Engineer: What surface of the target does this nanobody cover?

Analyst: A patch on a thioesterase from Alphaproteobacteria, where helices meet strands and a neighbouring loop. It is largely hydrophobic, with some charged side chains.

Engineer: The target sequence is: MDPVADDFDELGHVNNAVYLKWAQEIAVRHWSLIATPEMKAKWLWVVLRHEIDYRDPILPGDGVIARTWLGAAEGPRFDRFVDIRKPGAARAAASVKSTWVMIDAATRRPKRVGAEIFEAFGVSLSLSPSPGD

The starting binder is: EVQLVESGGGLVQPGGSLRLSCVGSGRNLFLYDMGWYRQAPGQEPEFLARINPFDGIKYADSVKGRFTISRDLAKSTVYLQMDYLKPEDTAVYYCNAESIITRRQAWGQGTQVTVSS

A model of the two together, with the target as the first chain:
Amino acid sequence: MDPVADDFDELGHVNNAVYLKWAQEIAVRHWSLIATPEMKAKWLWVVLRHEIDYRDPILPGDGVIARTWLGAAEGPRFDRFVDIRKPGAARAAASVKSTWVMIDAATRRPKRVGAEIFEAFGVSLSLSPSPGD
Amino acid sequence: EVQLVESGGGLVQPGGSLRLSCVGSGRNLFLYDMGWYRQAPGQEPEFLARINPFDGIKYADSVKGRFTISRDLAKSTVYLQMDYLKPEDTAVYYCNAESIITRRQAWGQGTQVTVSS
Repeated sequence: MDPVADDFDELGHVNNAVYLKWAQEIAVRHWSLIATPEMKAKWLWVVLRHEIDYRDPILPGDGVIARTWLGAAEGPRFDRFVDIRKPGAARAAASVKSTWVMIDAATRRPKRVGAEIFEAFGVSLSLSPSPGD
Repeated sequence: EVQLVESGGGLVQPGGSLRLSCVGSGRNLFLYDMGWYRQAPGQEPEFLARINPFDGIKYADSVKGRFTISRDLAKSTVYLQMDYLKPEDTAVYYCNAESIITRRQAWGQGTQVTVSS
């Protein structure tokens, strides 16, 4: 990911809200890479909550690396973590925890995250701690 | 509110290809179900293709195999690749966005596609 001019605030740092944009974009990309066409048509996701720690500013000309992994699942909810940093940096510029809610695309109602979702993300139900690793 | 701008229409010979683009301003496409419709003069609007925010895709039977919908979330853009175009594909093509939360819709102004020898 490379920041664009509109991503910077008046101090020349990446606007704090932009980190959440990036966290959502990587989450969608992860789903798109692992979900089958049937799953993509059947399931939607809505963010219930973002929790973010701003640790280090990102400046014009900096590259950005985002990494994401899953946390706990409970009912229709699935936690996700995103680490956002400059390439080669020892610490994150921002750390994000997001709670996503799975929605049935046809009914638009929340639906319990089930085995097909865990299998698609590569999370074993028999080995996974609830809330999901 | 999202505003939509289509581009990429034009005149093309039968059997040719065009790629339509629809740029959403002011918001990313994350919360929107995006679609393409067309309307020829004197006819009812026709659904062509739809993509949800999580890459779920549906096509009308009339265009399946010839048209491909895709999106670029980072650019807030949805595309319609149209191949093997026929004279009956001549129409104004519209982009539509529907919020997955509120069901409110936004429409683009349309782009003309003309398939003629």

Analyst: Numbering runs sequentially along each chain, without an antibody scheme. Every structure here, and every gain or loss of binding, is computed rather than measured. Substitutions are always in the binder, and each variant is compared with the reference, the best design so far.

Engineer: Characterise the effect of Phe54Lys/Asp55Gln on binding.

Analyst: Unfavourable: predicted binding suffers. In CDR2, Phe54 packs against target Val28, Trp31, Leu44, Trp45 and Trp100, while Asp55 hydrogen-bonds to target Ser32 and rests against Lys40. The variant has no reliable pose. A charged lysine probably suits that hydrophobic pocket poorly, though either substitution could be responsible.

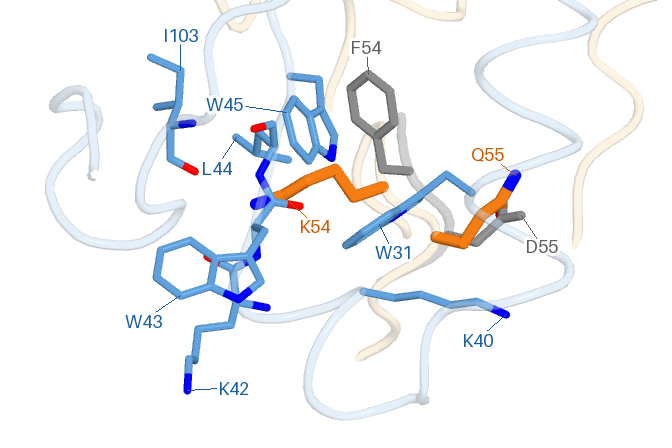
Phe54Lys/Asp55Gln overlaid on the earlier pose near target Trp31, Lys40 and Leu44, with old side chains gray, new ones orange and target residues blue. These views use one predicted model apiece and draw its polar contacts as dashes; only those that persist from model to model count as bonds in the text.

Engineer: Phe54Gly alone: gain, loss, or wash?

Analyst: A predicted loss, with no dependable placement. Glycine removes the ring and loosens the backbone, so the pocket presumably needs a side chain to fill it.

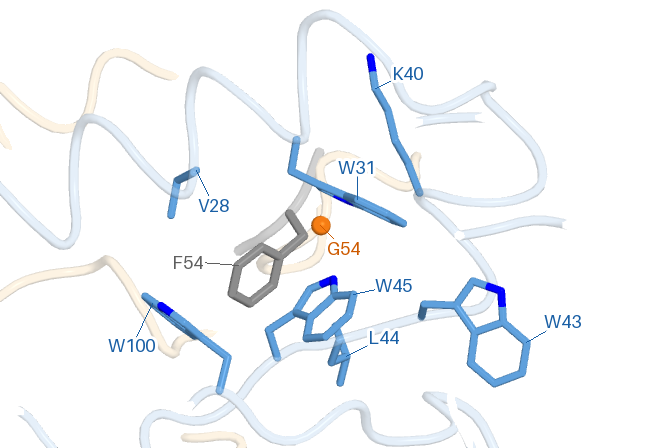
Phe54Gly overlaid on the earlier pose, among target Val28, Trp31, Leu44 and Trp45.

Engineer: Estimate whether Asp33Thr improves, impairs, or maintains binding.

Analyst: It likely impairs it. Asp33 in CDR1 only grazes target Arg108, yet the variant cannot be placed with confidence. A negative charge near that arginine may matter more than the faint contact suggests.

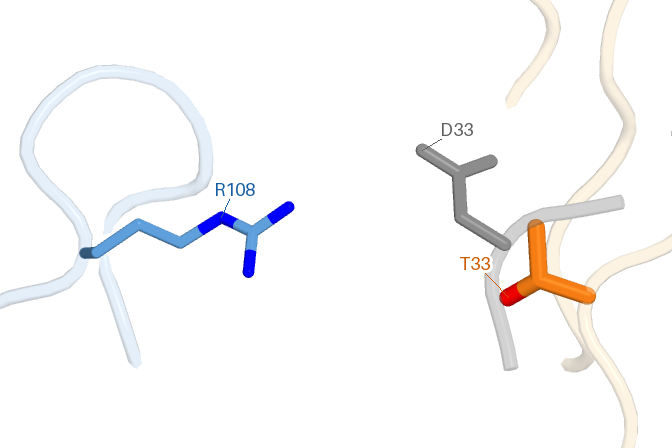
Asp33Thr beside target Arg108.

Engineer: Does Phe30Tyr/Gly56Glu raise binding?

Analyst: No, it is predicted to lower it. Phe30 in CDR1 lies against target Gln24, Val28 and Trp100, and Gly56 in CDR2 brushes target Lys40 and Ala41. No convincing pose remains. The added hydroxyl or the much larger glutamate could be hard to accommodate.

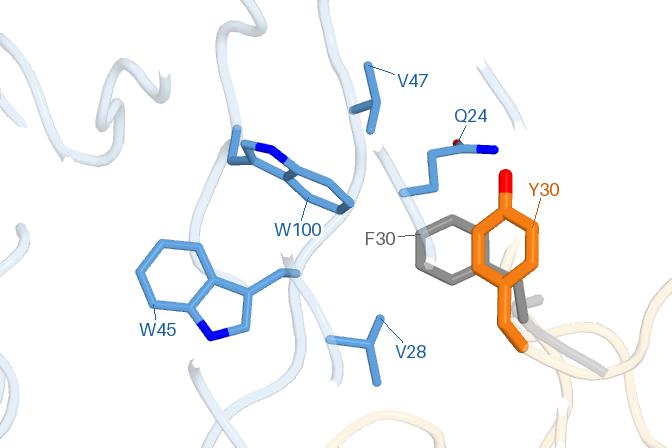
Phe30Tyr overlaid on the earlier pose, near target Gln24, Val28 and Trp100.

Engineer: How should Asn52His be ranked?

Analyst: Below the reference, as modelled. Asn52 in CDR2 hydrogen-bonds to the backbone of target Lys40 and packs against Leu44. With histidine the pose is uncertain, perhaps because a ring cannot reproduce the small amide's bonding geometry.

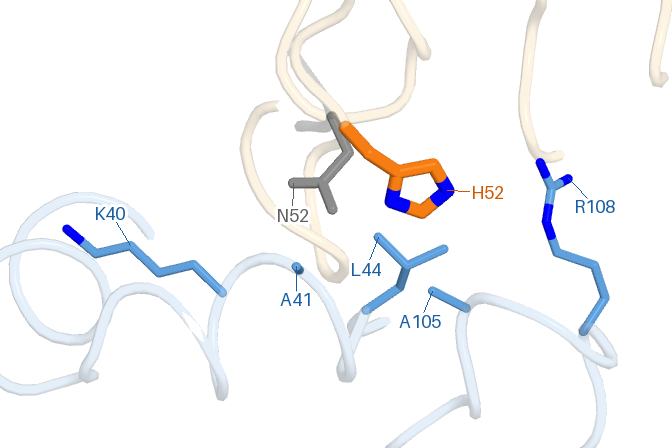
Asn52His overlaid on the earlier pose, near target Lys40, Ala41 and Leu44.

Engineer: How would binding shift with Asp55Asn/Glu98Ile?

Analyst: It would likely weaken, and no firm pose emerges. Asp55 bonds to target Ser32 beside Lys40, and Glu98 in CDR3 just reaches target Arg108. Both substitutions remove a negative charge near a positive one, which may explain it, but their effects are not separated.

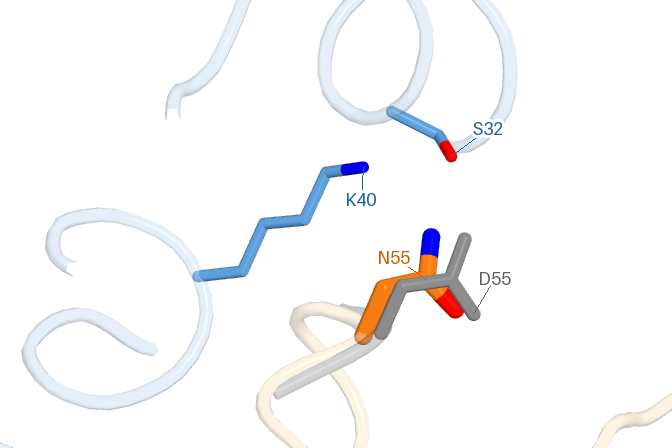
Asp55Asn overlaid on the earlier pose, beside target Ser32 and Lys40.

Engineer: What effect does Phe54Met have?

Analyst: A favourable one: predicted binding improves, and this becomes the reference. Methionine keeps the packing against target Val28, Trp31, Leu44 and Trp45, though not Trp100. Binder Phe30 also leaves target Trp100 and picks up Glu25. A flexible hydrophobic chain can apparently fill this pocket, but the contacts do not show why it comes out ahead.

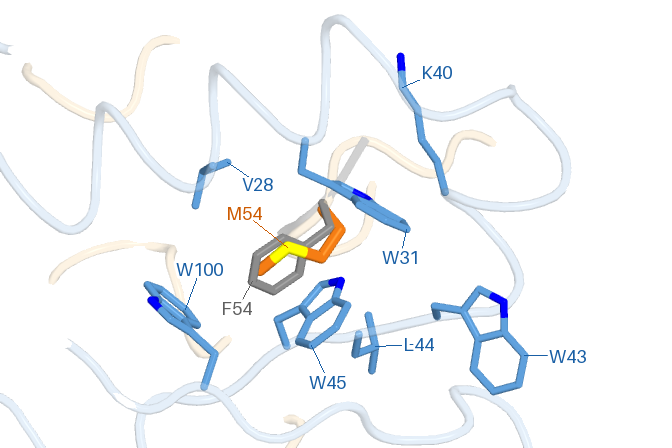
Phe54Met among target Val28, Trp31, Leu44, Trp45 and Trp100.

Engineer: Quick check on Gly56Ala/Glu98Trp: gain, loss, or wash?

Analyst: A computed gain, so both carry forward. Two marginal positions now pack properly: Ala56 against target Lys40 and Ala41, and Trp98 against target Val46, Ile103 and Arg108. An indole suits both aliphatic side chains and the flat face of an arginine. The added packing plausibly helps, though neither substitution is tested alone.

The pose also shifts. Binder Leu31 reaches target Val28, Met54 trades target Leu44 and Trp45 for Ser32, and Phe30 leaves target Gln24. Binder Arg50 ends up near the like charge of target Arg108.

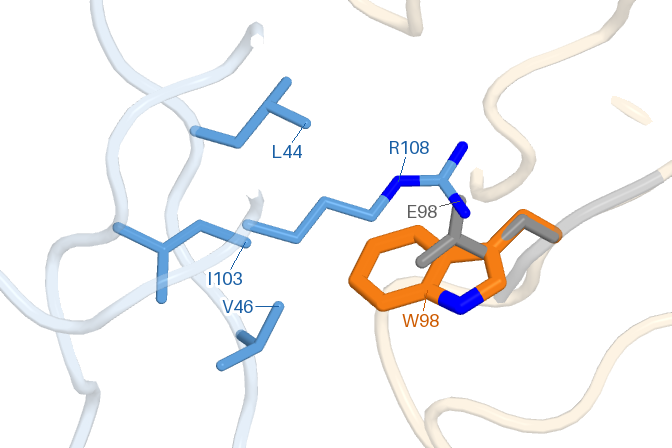
Glu98Trp near target Leu44, Val46, Ile103 and Arg108, with the old binder overlaid on the new pose.

Engineer: Would Leu31Tyr/Trp98Tyr improve, impair, or maintain binding?

Analyst: It likely impairs it severely, leaving no trustworthy pose. Leu31 in CDR1 sits against target Val28, where tyrosine may be too bulky. At 98, tyrosine may cover target Val46, Ile103 and Arg108 less well than tryptophan. Either could account for it.

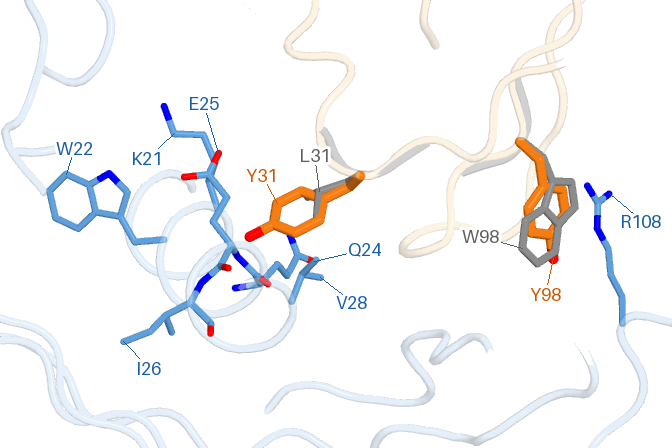
Leu31Tyr/Trp98Tyr overlaid on the earlier pose, near target Gln24, Glu25, Val28 and Arg108.

Engineer: Say whether Phe30Tyr/Ile101Leu raises binding.

Analyst: It doesn't; predicted binding falls sharply. Tyr30 keeps target Glu25 and Val28 but loses Arg29, and binder Leu31 comes off target Val28. In CDR3, Leu101 keeps isoleucine's contact with target Gln24 and adds Val47. These modest changes hardly explain so large a drop. Both variants containing Tyr30 fare worse, but each has a second substitution.

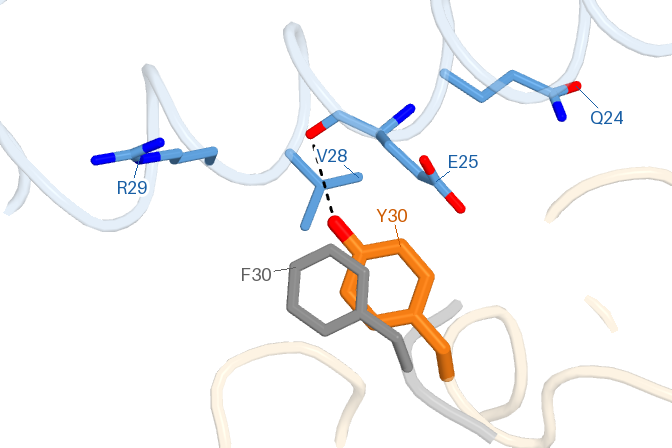
Phe30Tyr beside target Gln24, Glu25, Val28 and Arg29.

Engineer: Where does Asn52Asp/Met54Phe rank?

Analyst: Far below the reference in the prediction, with no settled pose. Met54 packs against target Val28, Trp31, Ser32 and Lys40, and phenylalanine is at least still hydrophobic. Aspartate, however, cannot donate a hydrogen bond as asparagine may to the backbone of target Lys40. That makes Asn52Asp a suspect, without isolating it.

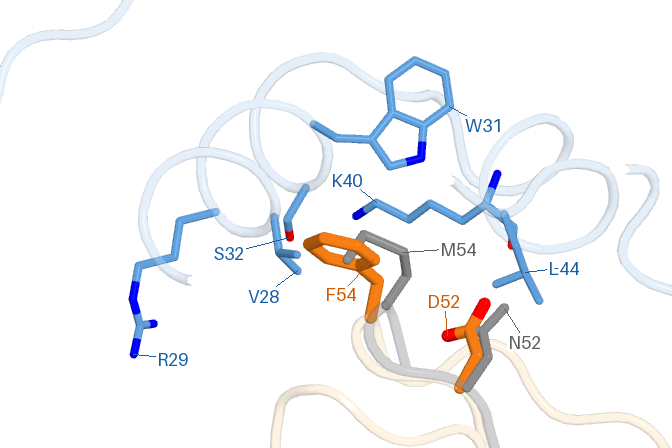
Asn52Asp/Met54Phe overlaid on the earlier pose, near target Val28, Trp31, Lys40 and Leu44.

Engineer: How would binding shift if the binder took on Ile100Arg?

Analyst: It would likely weaken greatly. Binder Ile100 in CDR3 packs against target Val46 and makes a backbone-to-backbone hydrogen bond with Val47. Arginine yields no credible pose. A long, charged side chain probably fits badly on this hydrophobic strand and may disturb the backbone pairing.

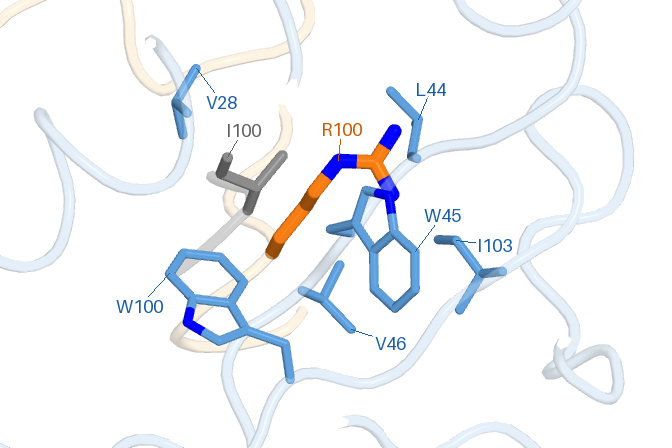
Ile100Arg overlaid on the earlier pose, near target Leu44, Trp45 and Val46.

Engineer: Characterise the effect of Ile100Trp/Ile101Tyr.

Analyst: Very unfavourable: modelled binding suffers badly, and the placement is unreliable. These isoleucines rest on target Val46 and Gln24 respectively. Large aromatics may crowd a spot suited to compact, branched side chains, though one alone could be the cause.

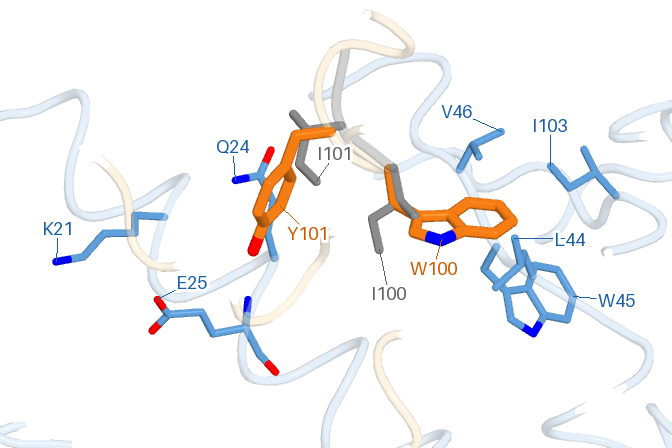
Ile100Trp/Ile101Tyr overlaid on the earlier pose, near target Gln24, Leu44 and Val46.

Engineer: Is Arg103Leu a gain, a loss, or a wash?

Analyst: A large predicted loss. Binder Arg103 in CDR3 packs against target Val46 and hydrogen-bonds to the backbone of Val47. Leucine keeps the packing but cannot make that bond. Binder Asp33 also loses the salt bridge it has by now formed with target Arg108, while Trp98 gains target Leu44. The extra packing seemingly cannot replace those polar links.

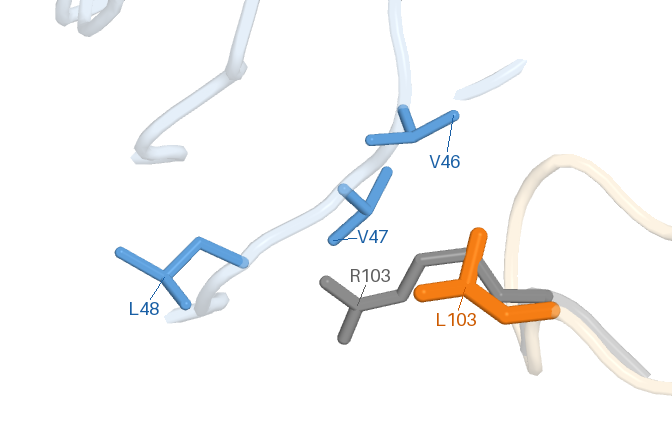
Arg103Leu beside target Val46, Val47 and Leu48.

Engineer: Estimate what Pro53Ala does to binding.

Analyst: It likely impairs it heavily, with no well-defined pose. Pro53 only skims target Val28 and Leu44, so contacts explain little. Its rigid ring may hold CDR2 in the shape that presents residues 52 and 54.

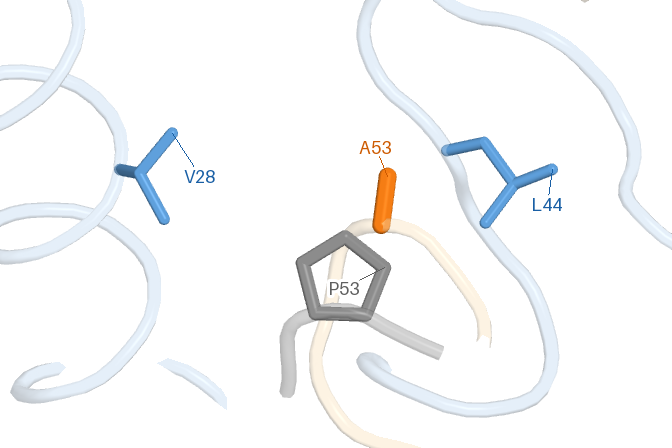
Pro53Ala near target Val28 and Leu44.

Engineer: Does Leu31Tyr/Trp98Glu raise binding?

Analyst: No, computed binding drops steeply, and the binder has no clear placement. Glutamate returns the starting residue to 98, presumably giving up the indole's packing on target Val46, Ile103 and Arg108. Tyrosine again replaces the leucine against target Val28, so the blame cannot be assigned to one site.

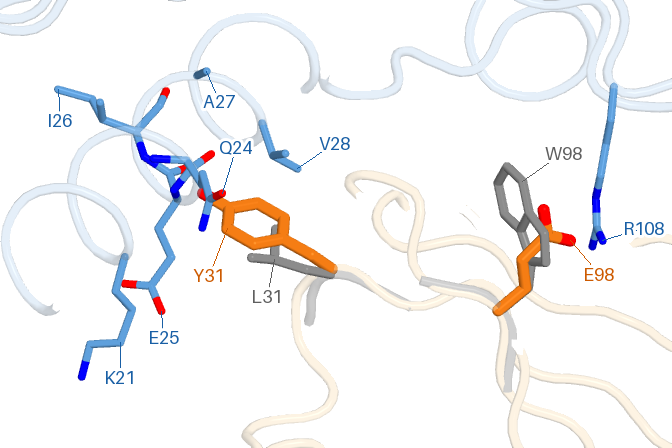
Leu31Tyr/Trp98Glu overlaid on the earlier pose, near target Gln24, Val28 and Arg108.

Engineer: How should Met54Phe/Gln105Glu be ranked?

Analyst: Above the reference, by prediction, so both are kept. Phe54 retains target Val28, Trp31 and Lys40 and exchanges Ser32 for Leu44, while binder Leu31 gains target Gln24. Position 105 in CDR3 has no lasting target contact with either residue. The ring may suit the shifted pose, but the added charge could contribute too. This result also points further toward Asn52Asp as the problem in the earlier pairing.

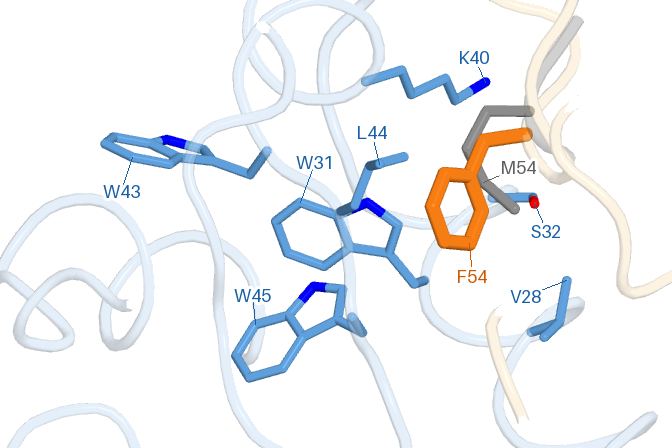
Met54Phe among target Val28, Trp31, Ser32, Lys40 and Leu44.

Engineer: Which design is best overall?

Analyst: That last variant, which differs from the start by Gly56Ala/Glu98Trp/Gln105Glu. It is predicted to bind far better than the start, with moderate confidence in its interface. Its sequence is: EVQLVESGGGLVQPGGSLRLSCVGSGRNLFLYDMGWYRQAPGQEPEFLARINPFDAIKYADSVKGRFTISRDLAKSTVYLQMDYLKPEDTAVYYCNAWSIITRREAWGQGTQVTVSS

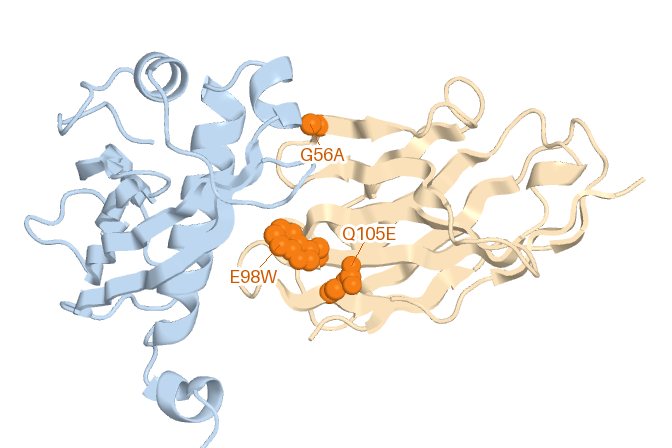
The whole final complex, with the target pale blue, the binder pale orange and side chains that differ from the start as orange spheres.

Engineer: So what does this target want from a binder?

Analyst: The predictions favour hydrophobic packing held in place by specific polar links. Binder position 54 needs a sizeable hydrophobe, phenylalanine or methionine, against target Val28 and Trp31. Binder Phe30 and Leu31 cover the same helix, and a small Ala56 fits against target Lys40 and Ala41. In CDR3, the favoured arrangement has Trp98 across target Val46, Ile103 and Arg108, with compact isoleucines at 100 and 101 along the strand.

The polar links to preserve are binder Asn52 to the backbone of target Lys40, binder Ile100 and Arg103 to the backbone of target Val47, and binder Asp33 to target Arg108. Pro53 is worth keeping, probably for loop shape.

The predictions argue against emptying the pocket at 54, putting arginine at 100, or replacing those hydrogen-bonding and salt-bridging side chains. Lysine at 54, tyrosine at 30 or 31, and large aromatics at 100 and 101 also look unfavourable, though they appear only alongside other substitutions.